# Fitting a helical minibinder to a charged face of an NTF2 domain

A surface rich in charged and polar side chains is already well served by water. A binder has to replace the hydrogen bonds it disrupts there while making use of whatever nonpolar surface is available. The target here, an NTF2 domain-containing protein from Eurotiales, posed that problem with a largely acidic helix beside strands that mix valines with polar residues.

Target sequence: MAPPSEDTLTKVSTDAATDFVQSFYPALQNNRSTIASFYSQPTAMILFNGNAVADGAAVQEIFVNQMSPTHYEVQSVDCQIVNQAYPTPTSTGVKLPTETTVKDMSILVVVSGYVRFGESRDLPQRGFSETFVLVPNPSADGPKGKRKREWLIQTQNFRLVV

Starting minibinder, 81 residues: HITPEELAAFLEELYPELTRLIEELIEAGVSFKEIGRQIKDLGDEMADALSSSQLKFMVYRFRHRVRIAAYMLYQDHHRHQ

The binder met this site mainly through its third helix, where every change fell unless noted otherwise. All structures and binding outcomes were computed, not measured. Each trial altered the working design, meaning the best so far, and was compared with it.

## Trial 1: Tyr60Gln + Arg67Lys

The binder's Tyr60 lay against target Asp7 and Lys11. Its Arg67 formed salt bridges with target Asp15 and Asp19, touched Thr18 and hydrogen-bonded to Gln22.

Predicted binding fell sharply, and the starting design was kept. The variant could not be placed reliably, leaving its contacts unknown. Lysine keeps arginine's charge but lacks its broad hydrogen-bonding group, and glutamine lacks tyrosine's ring, so either change could have been responsible.

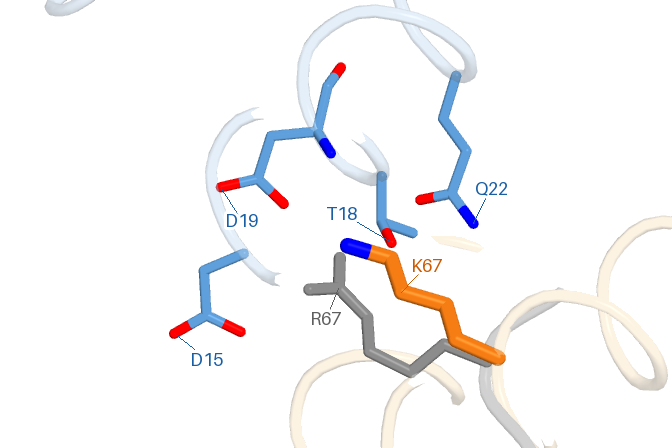
Arg67Lys overlaid on the earlier pose, with the old side chain gray, the new one orange, and target Asp15, Thr18, Asp19 and Gln22 blue. Throughout, dashed lines are the polar contacts of just the one model drawn; the text goes by what most predictions agree on, which may be fewer bonds.

## Trial 2: Phe57Trp + Gln75Ile

Binder Phe57 rested on target Thr10. Farther along, binder Gln75 touched target Glu73 and Val74 and hydrogen-bonded to the Val74 backbone.

The pair brought a large predicted loss and was dropped. No dependable model of the complex emerged. Tryptophan may have been too bulky, and isoleucine's side chain cannot hydrogen-bond, but the effects were not separated.

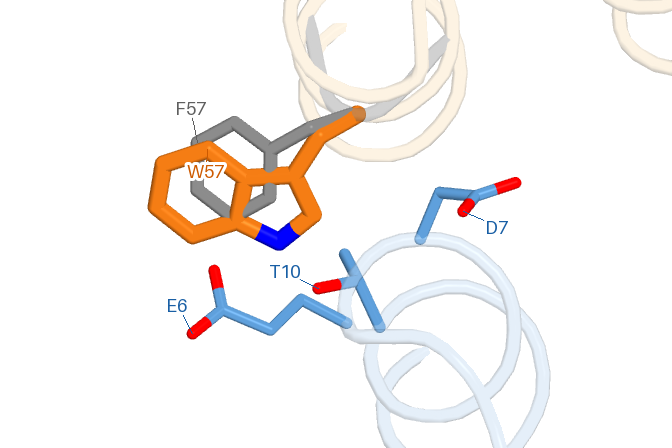
Phe57Trp overlaid on the earlier pose, beside target Glu6, Asp7 and Thr10.

## Trial 3: Phe57Arg

The same phenylalanine, resting on target Thr10, became a flexible, positively charged arginine.

Predicted affinity increased greatly, and Arg57 entered the working design. It kept the Thr10 contact and also reached target Glu6 and Asp7. Binder Ser53 gained a hydrogen bond to the Asp7 backbone, while binder Gln75 lost its packing against target Val74. A long polar side chain probably suited this patch better than a ring, although no salt bridge appeared.

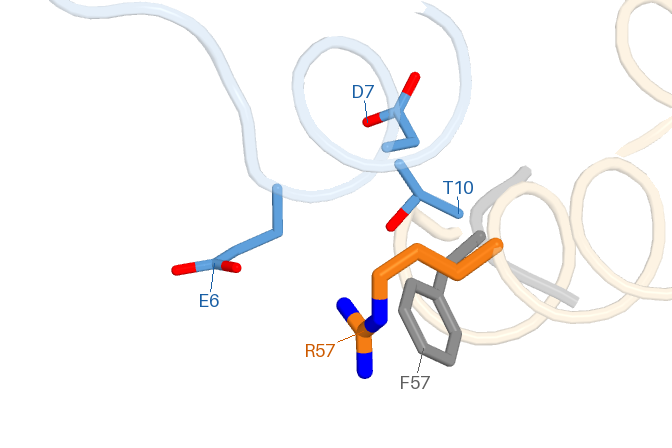
Phe57Arg beside target Glu6, Asp7 and Thr10.

## Trial 4: His64Gln + Tyr71Phe

Binder His64 touched target Thr14 and Val77, with hydrogen bonds to Thr18 and the Val77 backbone. Binder Tyr71 sat against target Val21, Gln22, Pro26 and Val74.

The modelled interaction got stronger, and both changes were carried forward. Gln64 held on to Thr14 and Thr18 but left Val77, while Phe71 stayed against Gln22, Pro26 and Val74. Binder Gln75 gained a hydrogen bond to the backbone of target Tyr72. Removing a hydroxyl may have suited the ring's largely nonpolar surroundings, though neither change could be credited alone.

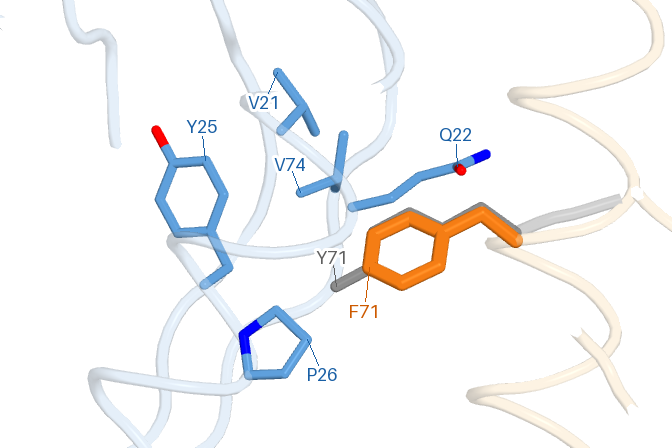
Tyr71Phe among target Val21, Gln22, Tyr25, Pro26 and Val74.

## Trial 5: Gln64Ile + Arg79Lys

Binder Gln64 touched target Thr14 and hydrogen-bonded to Thr18. Binder Arg79 formed a salt bridge with target Glu73 and, through its own backbone, a hydrogen bond to target Arg121.

Computed binding went down steeply, so neither change stayed. Ile64 touched target Thr14 and Val77 without bonding to Thr18, and Lys79 traded the old partners for a hydrogen bond to target His71. Distant contacts shifted too: binder Arg61 paired with target Asp78, and binder Ser53 lost contacts with target Asp7. The lost polar interactions plausibly outweighed the new ones.

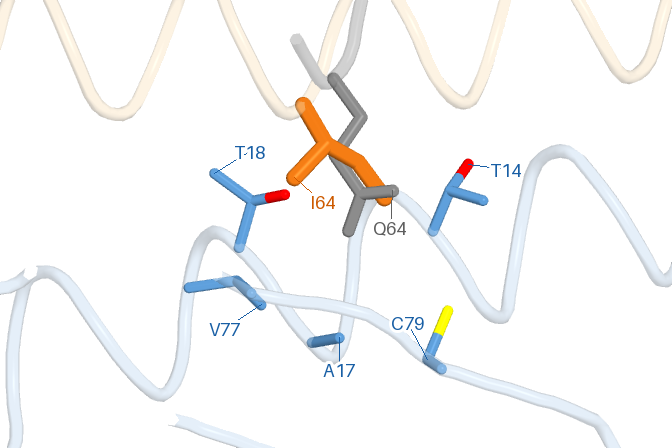
Gln64Ile near target Thr14, Ala17, Thr18, Val77 and Cys79.

## Trial 6: Met72Arg + Asp76Arg

Binder Met72 lay on Val74 and Gln75 of a target strand. Binder Asp76 had no consistent partner, though it had been near target Glu73 in the starting design.

Predicted binding improved, and the working design took both arginines. Arg72 leaned on Glu73 and hydrogen-bonded to the target backbone at Val74 and Gln75, while Arg76 formed a salt bridge with Glu73. Binder Gln64 also gained a bond to the backbone of target Thr14. Both charge matching and bonding to the strand's backbone may have contributed.

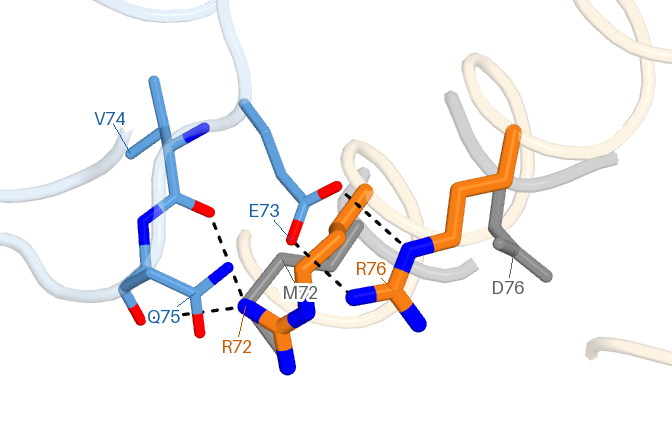
Met72Arg + Asp76Arg alongside target Glu73, Val74 and Gln75.

## Trial 7: Lys40Met + His80Ala

Lys40, on the binder's second helix, only grazed target Asp15. His80, near the binder's end, touched target Arg121.

Predicted binding was essentially unchanged, and the working design stood. Met40 still only brushed Asp15, and Ala80 had no lasting contact. Elsewhere, target Lys11 lost its salt bridge with binder Asp44 and sat near the like-charged binder Arg63, while binder Ile68 reached target Thr18. Both altered positions seemed peripheral.

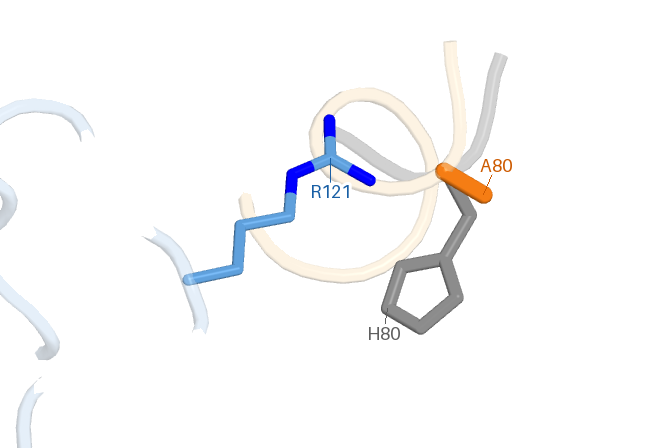
His80Ala near target Arg121.

## Trial 8: Arg57Glu

This change reversed the charge of binder Arg57, which lay against target Glu6, Asp7 and Thr10.

Computed binding held about level, and arginine was retained. Glu57 touched the same residues despite its like charge near Glu6. The earlier predicted gain at this position therefore probably owed more to a flexible polar side chain replacing phenylalanine than to positive charge.

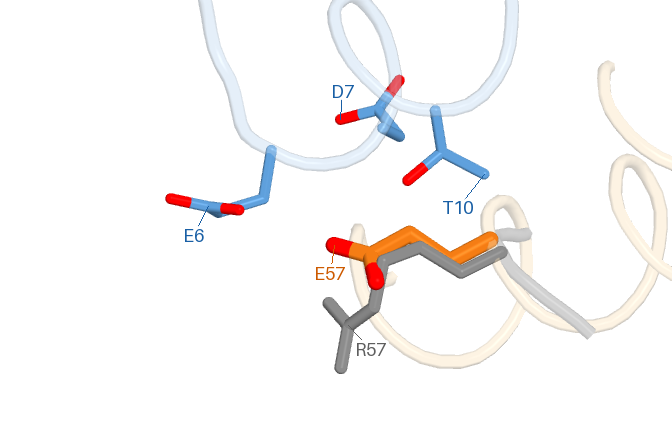
Arg57Glu beside target Glu6, Asp7 and Thr10.

## Trial 9: Arg67His

Histidine replaced binder Arg67, which bridged to target Asp15 and Asp19 and also contacted Thr18 and Gln22.

Predicted affinity decreased, and the change was set aside. His67 still touched Thr18 and hydrogen-bonded to Gln22, but paired with neither aspartate. Binder Lys40 picked up Asp19, while binder Arg79 lost its salt bridge to target Glu73. Shorter and mostly neutral, histidine was probably a poor match for the acidic pair.

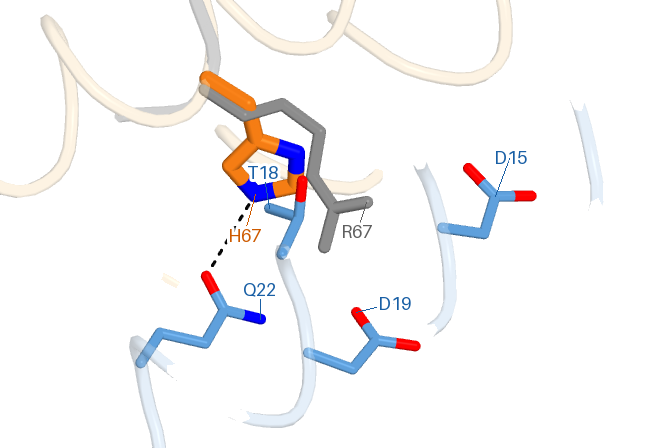
Arg67His facing target Asp15, Thr18, Asp19 and Gln22.

## Trial 10: Arg67Met + Ile68Ala

These changes removed the charge of binder Arg67, the partner of target Asp15 and Asp19, and shortened its neighbor Ile68, which touched target Val77.

The modelled interaction became far weaker, and both were discarded. With no trustworthy placement of the binder, lost salt bridges and reduced nonpolar contact were only plausible explanations.

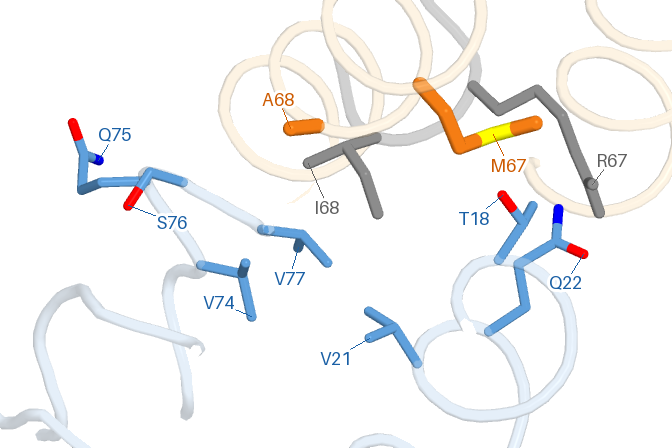
Arg67Met + Ile68Ala with nearby target residues including Thr18, Val21, Gln22 and Val77.

## Trial 11: Arg67Tyr + Ile68Met

Here binder Arg67, opposite the target's aspartates, became aromatic, and Ile68, against target Val77, became a longer methionine.

A large predicted loss left the working design as it was. Tyr67 merely rested on target Thr18 and Gln22, while Met68 spread across target Thr18, Val21 and Val77. Binder Gln64 lost its hydrogen bonds to target Thr14 and Thr18. Binder Lys40 took over Asp15 and Asp19, but apparently neither this nor the added packing made up for the disrupted polar network.

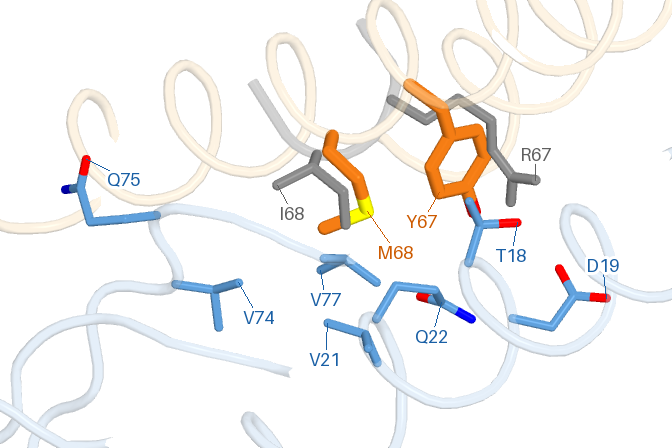
Arg67Tyr + Ile68Met with target residues including Thr18, Asp19, Val21, Gln22 and Val77.

## Trial 12: Tyr60Gln + Arg63Leu

Binder Tyr60 covered target Asp7 and Lys11, and binder Arg63, a helical turn away, formed a salt bridge with target Asp15.

Predicted binding was greatly reduced, and the pair was not kept. The complex was too uncertain to read contacts from. Losing the ring, the charge or both could have loosened the fit along the target's helix.

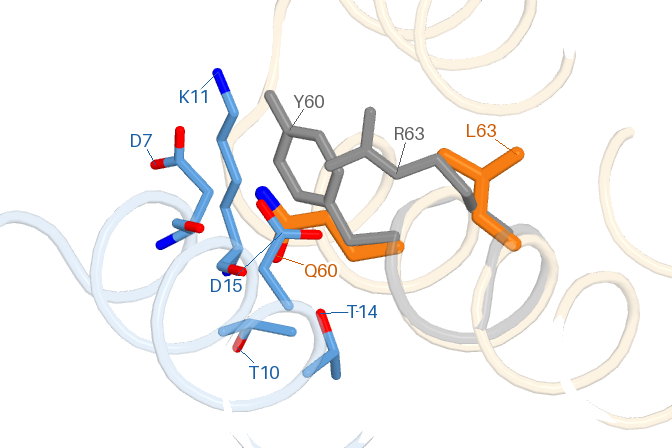
Tyr60Gln + Arg63Leu overlaid on the earlier pose, near target Asp7, Thr10, Lys11, Thr14 and Asp15.

## Trial 13: Ile68Met + His80Ala

Binder Ile68 touched target Val77, and binder His80 touched target Arg121. This time Arg67 was left in place.

There was no clear predicted gain or loss, so the working design stayed. Met68 reached target Val21 and Val74 as well as Val77, but binder Phe71 lost Val21, and binder Gln64 and Arg67 gave up some hydrogen bonding. That methionine was tolerated here suggested that Arg67Tyr drove the loss in trial 11.

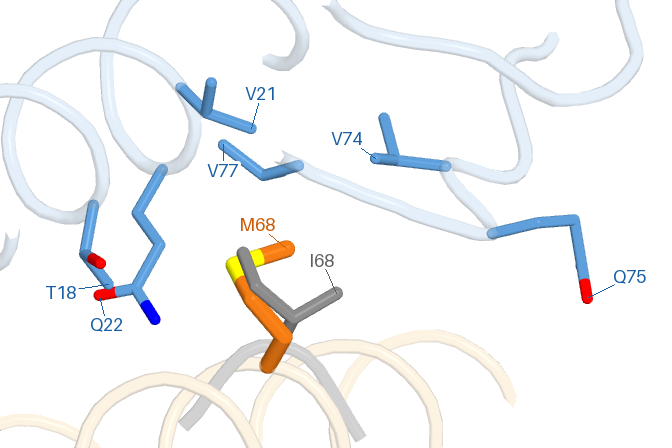
Ile68Met among target residues including Val21, Val74 and Val77.

## Trial 14: Tyr60Ala + Arg67Asn

Both binder residues became smaller: Tyr60, which lay on target Asp7 and Lys11, and Arg67, which reached target Asp15, Thr18, Asp19 and Gln22.

Computed binding dropped far below that of the working design, which was retained. No reliable binding arrangement was found. As in trial 1, the changes probably removed support from the middle of the interface, with each one's share unresolved.

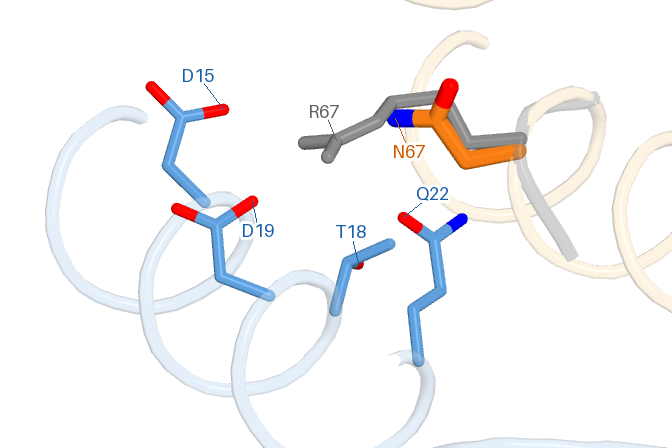
Arg67Asn overlaid on the earlier pose, facing target Asp15, Thr18, Asp19 and Gln22.

## Trial 15: His80Asp

Binder His80, lying against target Arg121, became a negatively charged aspartate.

Predicted affinity stayed about the same, and histidine was kept. Asp80 did form a salt bridge with Arg121, but near the end of a helix such a pair may barely repay the cost of displacing water.

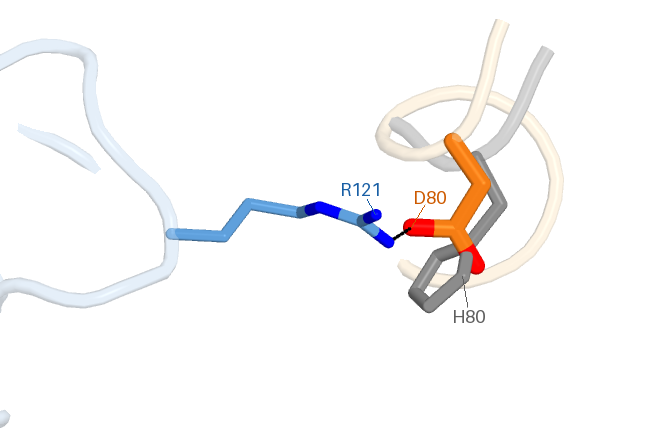
His80Asp beside target Arg121.

## What the predictions favor

The best design came from trial 6 and carried Phe57Arg + His64Gln + Tyr71Phe + Met72Arg + Asp76Arg. Its interface was modelled with confidence, and its predicted binding was far stronger than the starting design's.

Final sequence: HITPEELAAFLEELYPELTRLIEELIEAGVSFKEIGRQIKDLGDEMADALSSSQLKRMVYRFRQRVRIAAFRLYQRHHRHQ

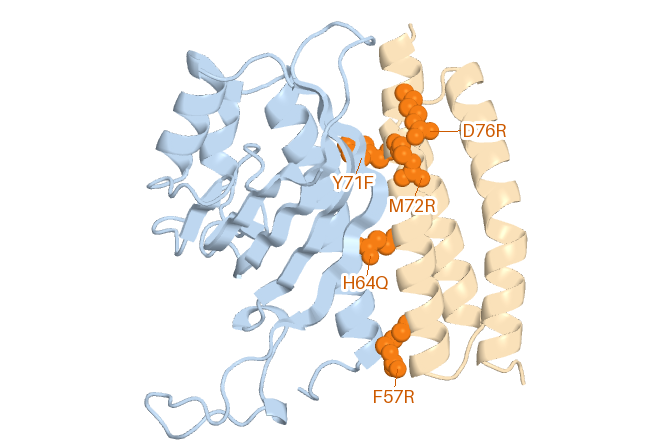
The final complex, with the target pale blue, the binder pale orange, and side chains that differ from the start as orange spheres.

Along the target's helix, the predictions favor arginine at binder position 67, opposite target Asp15 and Asp19. Every variant lacking it fared worse, although only histidine was tested alone. They also support keeping binder Tyr60, Arg63 and a hydrogen-bonding Gln64, on the evidence of paired changes. Binder position 57 suits a flexible polar side chain of either charge better than an aromatic ring.

Toward the strands, they favor nonpolar side chains against the target's valines: isoleucine or methionine at binder position 68 and phenylalanine at 71. Arginines at binder positions 72, 76 and 79 suit target Glu73 and the nearby backbone, while positions 40 and 80 appear tolerant. The changes to avoid are those that give up central salt bridges and hydrogen bonds, even in exchange for more nonpolar contact.